Student: The target is the fucolectin tachylectin-4 pentraxin-1 domain-containing protein from Mytilus: MLLVLLIHTTALLTAVAQHNLTRFGTATQSSNIGGGYAVYAIRPPISNDFSLKICSHTYVDHSSNKPAWWMFKFSFGYAYITNITIYYREGFARRMDGFKLCVANTSITPPVSDSCYEDPDPGLPNTTQTISFNQLGQYVIYFDSKGSKETSGRYDRPTVELCYVAIDGRFITIM

The starting antibody Fv, numbered sequentially along each chain, is: VH: QVQLQESGPGLVAPSQSLSITCTVSGFSLTSYYVNWVRQPPGKGLEWLGMIKTSGKTYYNSALKSRLSISKDNSKSQVFLKMNSLHTDDTARYYCARFDDHFLDYWGQGTTLTVSS VL: DIVLTQSPASLSASVGETVTITCRASGNIYSYLAWYQQKQGKSPQLLVYYTSNLEDGVPSRFSGSGSGTQYSLKINSLQPDDFGSYYCQHLYDYPYTFGGGTKLEIK

Tutor: All structures and binding effects here are model predictions, so experiments might show otherwise.

Student: Do heavy-chain Y to I at position 33 and S to T at 54 make binding stronger or weaker?

Tutor: Far weaker, by prediction. In CDR-H1, Y33 hydrogen-bonds to target E90 and lies against F92, while S54 in CDR-H2 also holds E90. The variant has no reliable pose, but isoleucine lacks tyrosine's ring and hydroxyl, a plausible cause.

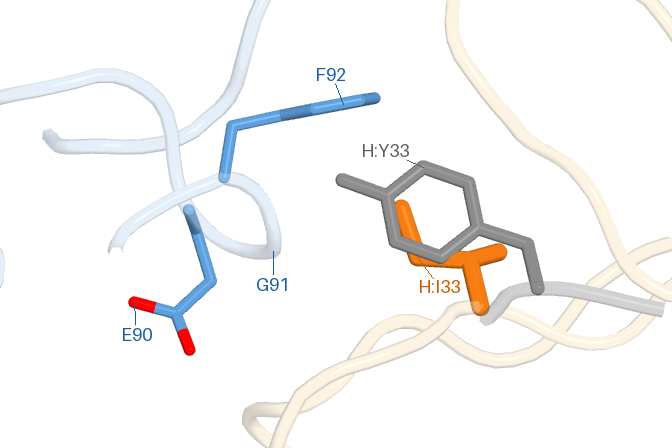
Heavy-chain Y to I at 33 near target E90 and F92, with the old side chain gray, the new orange and target residues blue. The close-ups each come from a single predicted structure, whose polar contacts are dashed; a bond that most other predictions lack is treated as absent in the text.

Student: Do light-chain S to I at position 31 and Y to F at 49 give a stronger binder?

Tutor: Yes, far stronger in the prediction, and this becomes the incumbent. In CDR-L1, S31 had no lasting contact, whereas I31 packs against target I33, replacing light-chain Y32 and Y50 there. Framework position 49 loses its faint touch on target H62 and R154, and heavy-chain D100 gains a hydrogen bond to target H57. Pairing isoleucines looks favorable, though neither mutation is isolated.

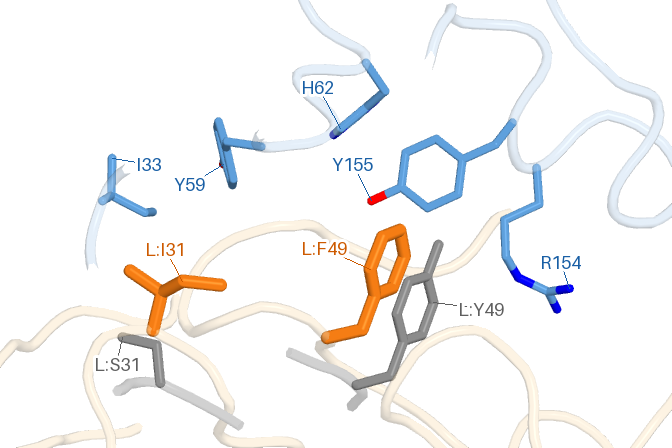
Light-chain S to I at 31 and Y to F at 49, near target I33, H62 and R154.

Student: Would heavy-chain Y to Q at position 32 and D to N at 100 change binding?

Tutor: Yes, it is predicted to be far weaker. Y32 rests on target R94, and D100 in CDR-H3 forms salt bridges with target R89 and R95. No dependable pose emerges, but removing the charge between those arginines could be costly.

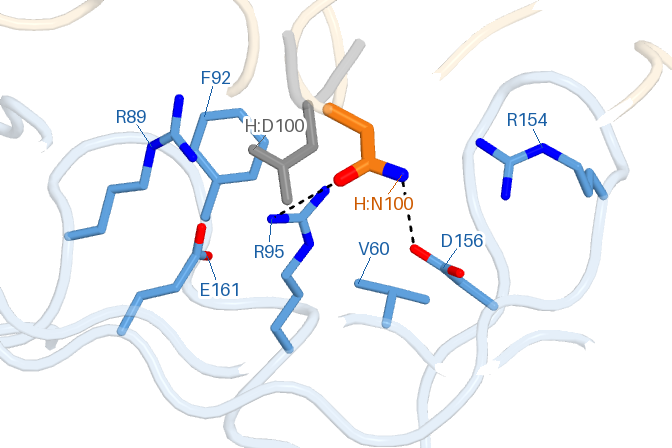
Heavy-chain D to N at 100 near target R89, R95 and E161.

Student: With heavy-chain R to D at position 97 and light-chain Y to R at 32, is binding stronger or weaker?

Tutor: Much weaker, as modelled. Heavy-chain R97 sits near the like-charged target R154, so an acid might seem helpful. But light-chain Y32 hydrogen-bonds to the target's G34 backbone and packs against L52, a niche arginine may suit poorly. Without a trustworthy pose, the cause stays open.

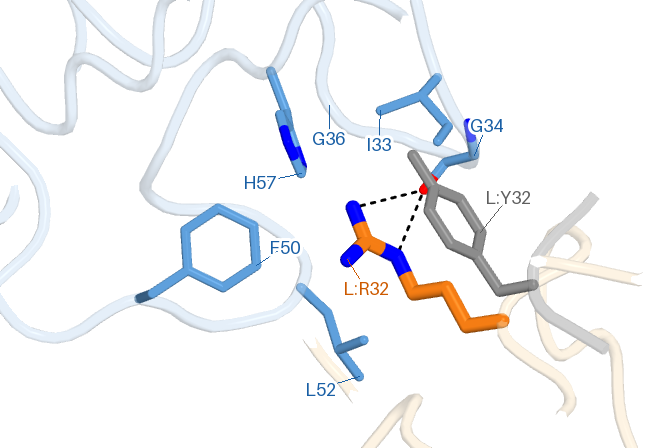
Light-chain Y to R at 32 near target G34 and L52.

Student: Do heavy-chain Y to R at position 58 and F to I at 102 strengthen binding?

Tutor: No, predicted binding is weaker. Y58 hydrogen-bonds to target D49, while R58 finds no stable partner despite its opposite charge. F102 lies against target R154, which I102 only grazes, perhaps because a flat ring suits arginine better.

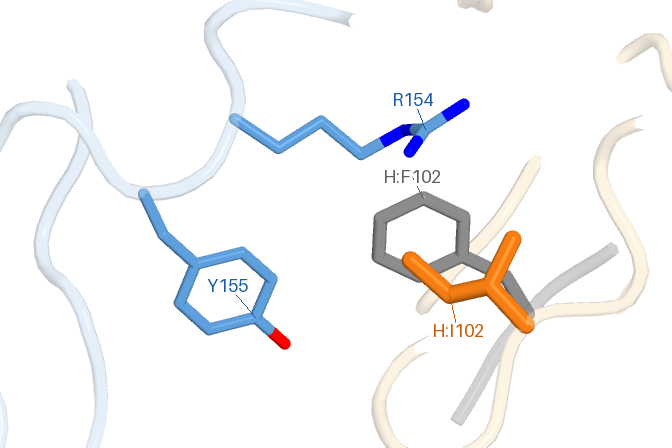
Heavy-chain F to I at 102 near target R154 and Y155.

Student: Would heavy-chain Y to E at position 58 and light-chain Y to I at 30 make a difference?

Tutor: Yes, they weaken computed binding. Light-chain I30 still packs against target G34, as the tyrosine did. However, E58 trades the hydrogen bond to target D49 for likely repulsion, and heavy-chain K52 loses its bond to the target's F50 backbone.

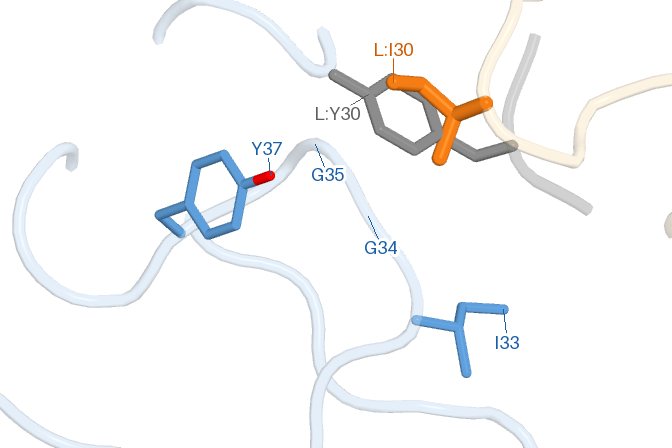
Light-chain Y to I at 30 near target G34 and G35.

Student: Is heavy-chain Y to H at position 33, with light-chain Y to D at 30, stronger or weaker than the incumbent?

Tutor: The prediction is far weaker, with no convincing pose. Histidine keeps a ring but may be too short to bridge the target's E90 backbone and F92 as Y33 does. The light-chain ring against target G34 is also gone.

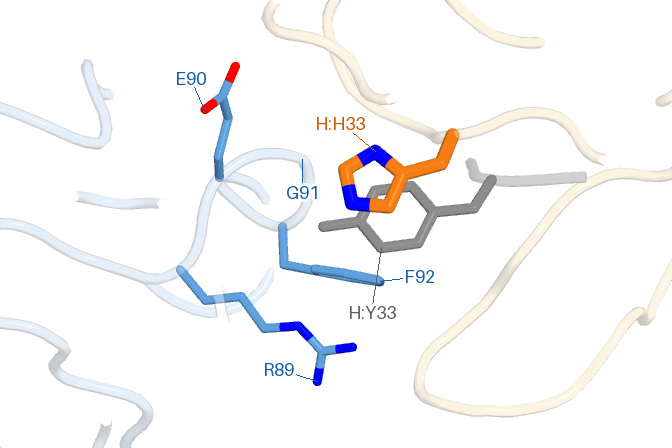
Heavy-chain Y to H at 33 near target E90 and F92.

Student: Do light-chain F to Y at position 49 and T to A at 51 give a stronger binder?

Tutor: Yes, stronger by prediction, and both mutations join the incumbent. F49 had no consistent contact, while the restored tyrosine packs against target H62 and hydrogen-bonds to it. Position 51 in CDR-L2 makes no steady contact either way, so any contribution is presumably indirect.

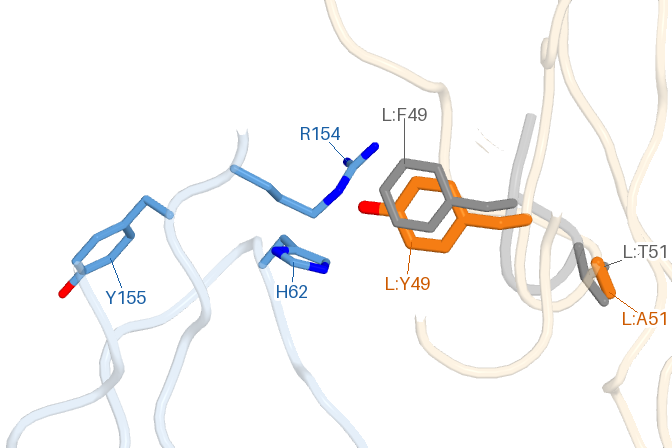
Light-chain F to Y at 49 and T to A at 51, with target H62, R154 and Y155.

Student: Would light-chain Y to F at position 32 and D to M at 93 alter binding?

Tutor: Yes, it is expected to weaken. F32 keeps target L52 and adds packing on I33 and G34, but lacks the hydroxyl that bonded to G34's backbone. In CDR-L3, M93 hardly reaches target K53, where D93 made a salt bridge. Extra packing apparently cannot repay these polar losses.

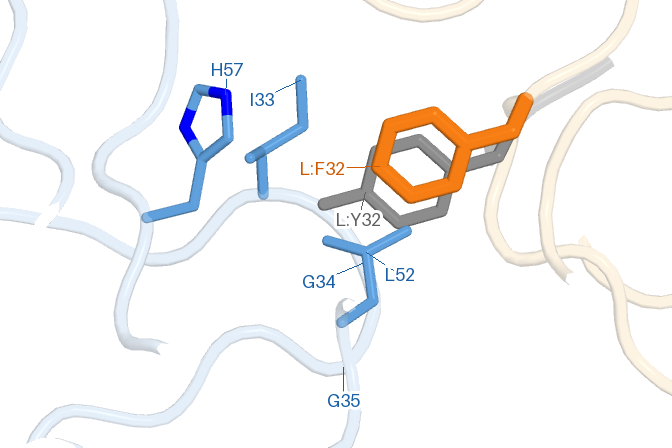
Light-chain Y to F at 32 near target I33, G34 and L52.

Student: Do light-chain Y to K at position 30 and Y to R at 92 make it stronger or weaker?

Tutor: Far weaker in the model. Y30 covered target G34, and Y92 covered L52 and K53. The pose shifts, both new side chains land on target I54, and heavy-chain K52 and T53 lose their hydrogen bonds to target F50 and E90. Added positive charge near K53 may be unwelcome.

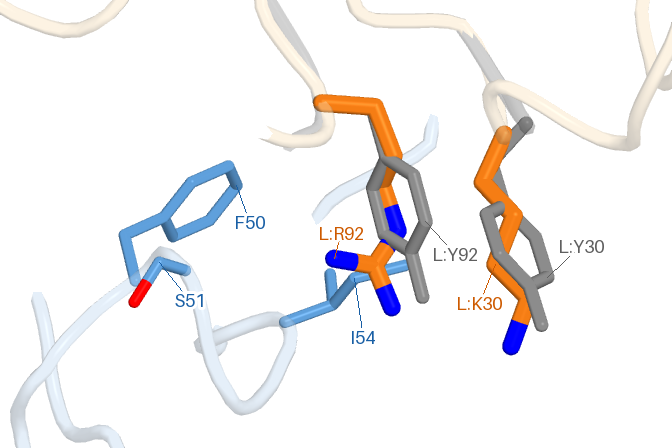
Light-chain Y to K at 30 and Y to R at 92 near target F50, S51 and I54, with the old binder laid onto the new pose.

Student: Do heavy-chain Y to H at position 32 and Y to D at 33 improve binding?

Tutor: No, predicted binding is far weaker, and the pose is uncertain. Y32 packed against target R94 and T151, and Y33 held E90 and F92. Both replacements are smaller, and aspartate could repel E90.

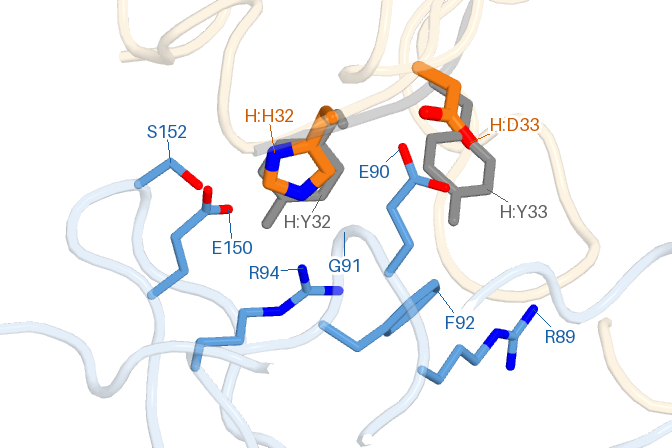
Heavy-chain Y to H at 32 and Y to D at 33, near target E90, F92 and R94.

Student: Would heavy-chain Y to K at position 58 and D to E at 100 change anything?

Tutor: Yes, modelled binding falls sharply. K58 loses the hydrogen bond to target D49. E100 keeps its links to target H57 and R95, but its R89 salt bridge gives way to a backbone hydrogen bond, and neighboring heavy-chain H101 lets go of R89. Length may matter here as well as charge.

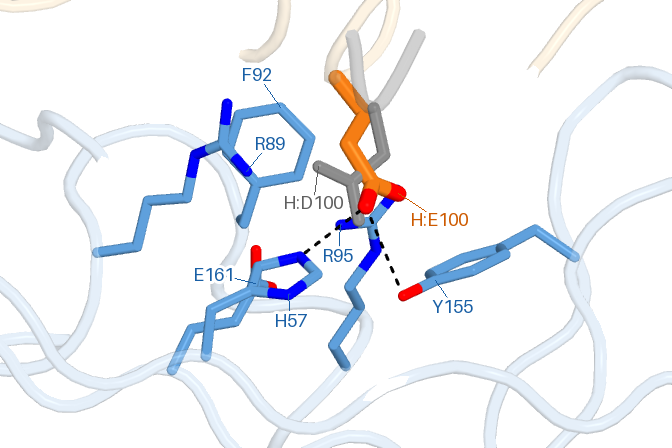
Heavy-chain D to E at 100 near target H57, R89 and R95.

Student: Is heavy-chain S to K at position 31, with light-chain Y to F at 49, stronger or weaker?

Tutor: Neither, it is predicted to be about on par, so the incumbent stays. K31 keeps its backbone hydrogen bond to target R94, and adds packing on L124 and a salt bridge with E150. F49 still rests on target H62 but loses the hydrogen bond. These effects may cancel, or both may be small.

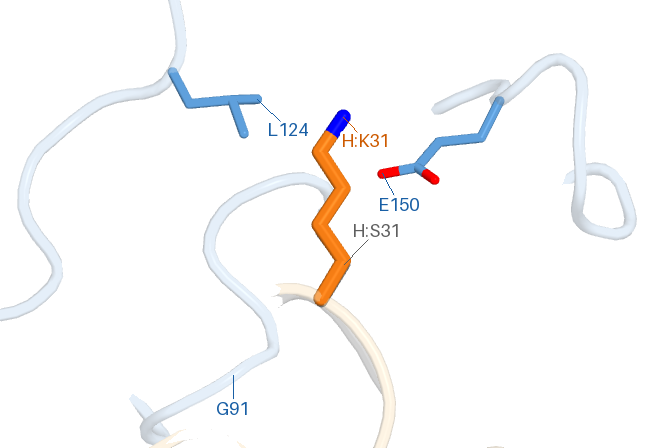
Heavy-chain S to K at 31 near target L124 and E150.

Student: Do heavy-chain S to A at position 54 and D to S at 99 give a stronger binder?

Tutor: No, it is expected to bind about as well, and neither is kept. A54 holds target E90 as serine did, since that hydrogen bond uses the binder's backbone. S99 gives up salt bridges with target R95 and R154, while heavy-chain Y32 gains a bond to the target's T151 backbone. Evidently not every salt bridge is essential.

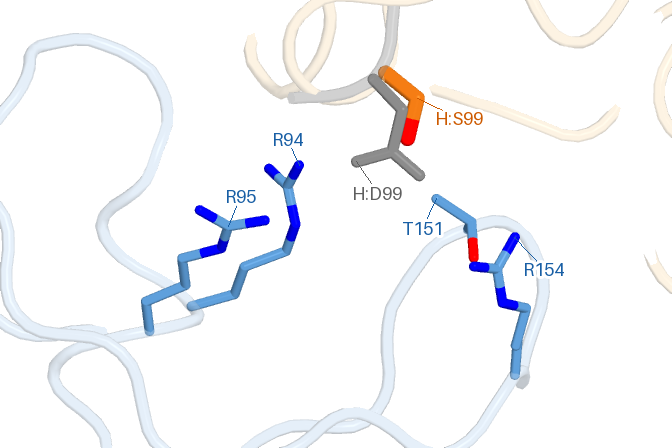
Heavy-chain D to S at 99 near target R94, R95 and R154.

Student: Would heavy-chain F to D at position 102 and light-chain Y to D at 30 affect binding?

Tutor: Yes, the prediction is weaker. D102 swaps packing on target R154 for a salt bridge, and D30 stays against target G34 while bonding to G35's backbone. Yet heavy-chain K52 loses its hydrogen bond to target F50, and T53 and S54 lose theirs to E90. Local gains seem to come at CDR-H2's expense.

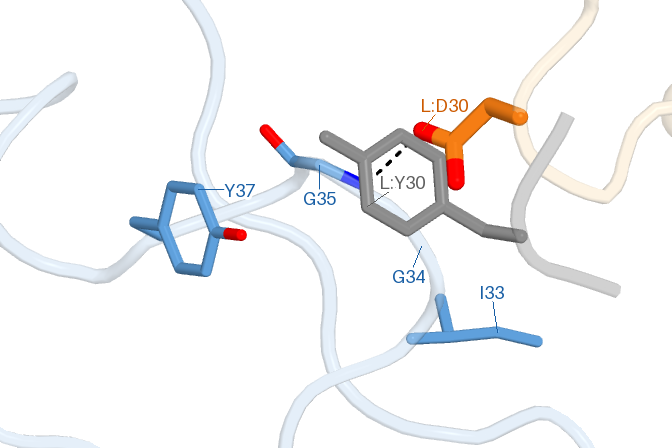
Light-chain Y to D at 30 near target G34 and G35.

Student: Which design is best overall?

Tutor: The one with light-chain S to I at 31 and T to A at 51, with Y49 restored. It is predicted to bind far more strongly than the start, with moderate confidence in its interface: VH: QVQLQESGPGLVAPSQSLSITCTVSGFSLTSYYVNWVRQPPGKGLEWLGMIKTSGKTYYNSALKSRLSISKDNSKSQVFLKMNSLHTDDTARYYCARFDDHFLDYWGQGTTLTVSS VL: DIVLTQSPASLSASVGETVTITCRASGNIYIYLAWYQQKQGKSPQLLVYYASNLEDGVPSRFSGSGSGTQYSLKINSLQPDDFGSYYCQHLYDYPYTFGGGTKLEIK

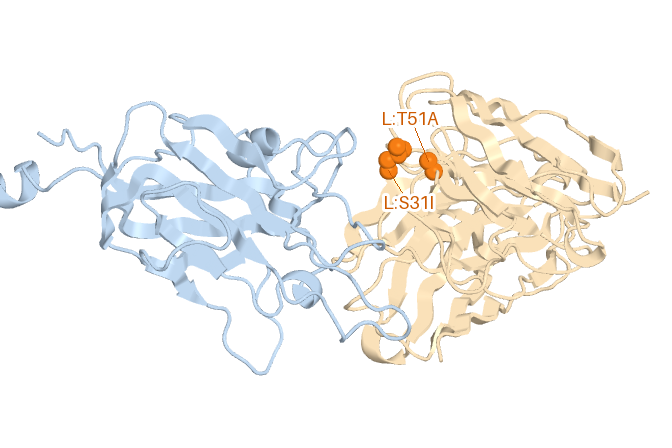
The final complex, with the target pale blue, the binder pale orange and side chains that differ from the start as orange spheres.

Student: What does this target want from a binder?

Tutor: Mutations came in pairs, so single-position lessons are inferences. On the heavy chain, the predictions favor tyrosine at 33 against target E90 and F92, tyrosine at 32 against R94, aspartate at 100 between R89 and R95, and phenylalanine at 102 against R154. They also favor keeping K52, K56 and Y58 around target D49, and CDR-H2's hydrogen bonds to E90. Heavy-chain 31, 54 and 99 look more tolerant.

On the light chain, they favor hydrophobic isoleucine at 31 against target I33, tyrosines at 30, 32 and 92 along G34 and L52, and aspartate at 93 beside K53. Tyrosine at 49 suits target H62, and alanine at 51 comes with it in the best design.

They argue against shrinking the interface aromatics or swapping them for charged residues, even beside an opposite charge, and against neutralizing or lengthening heavy-chain D100.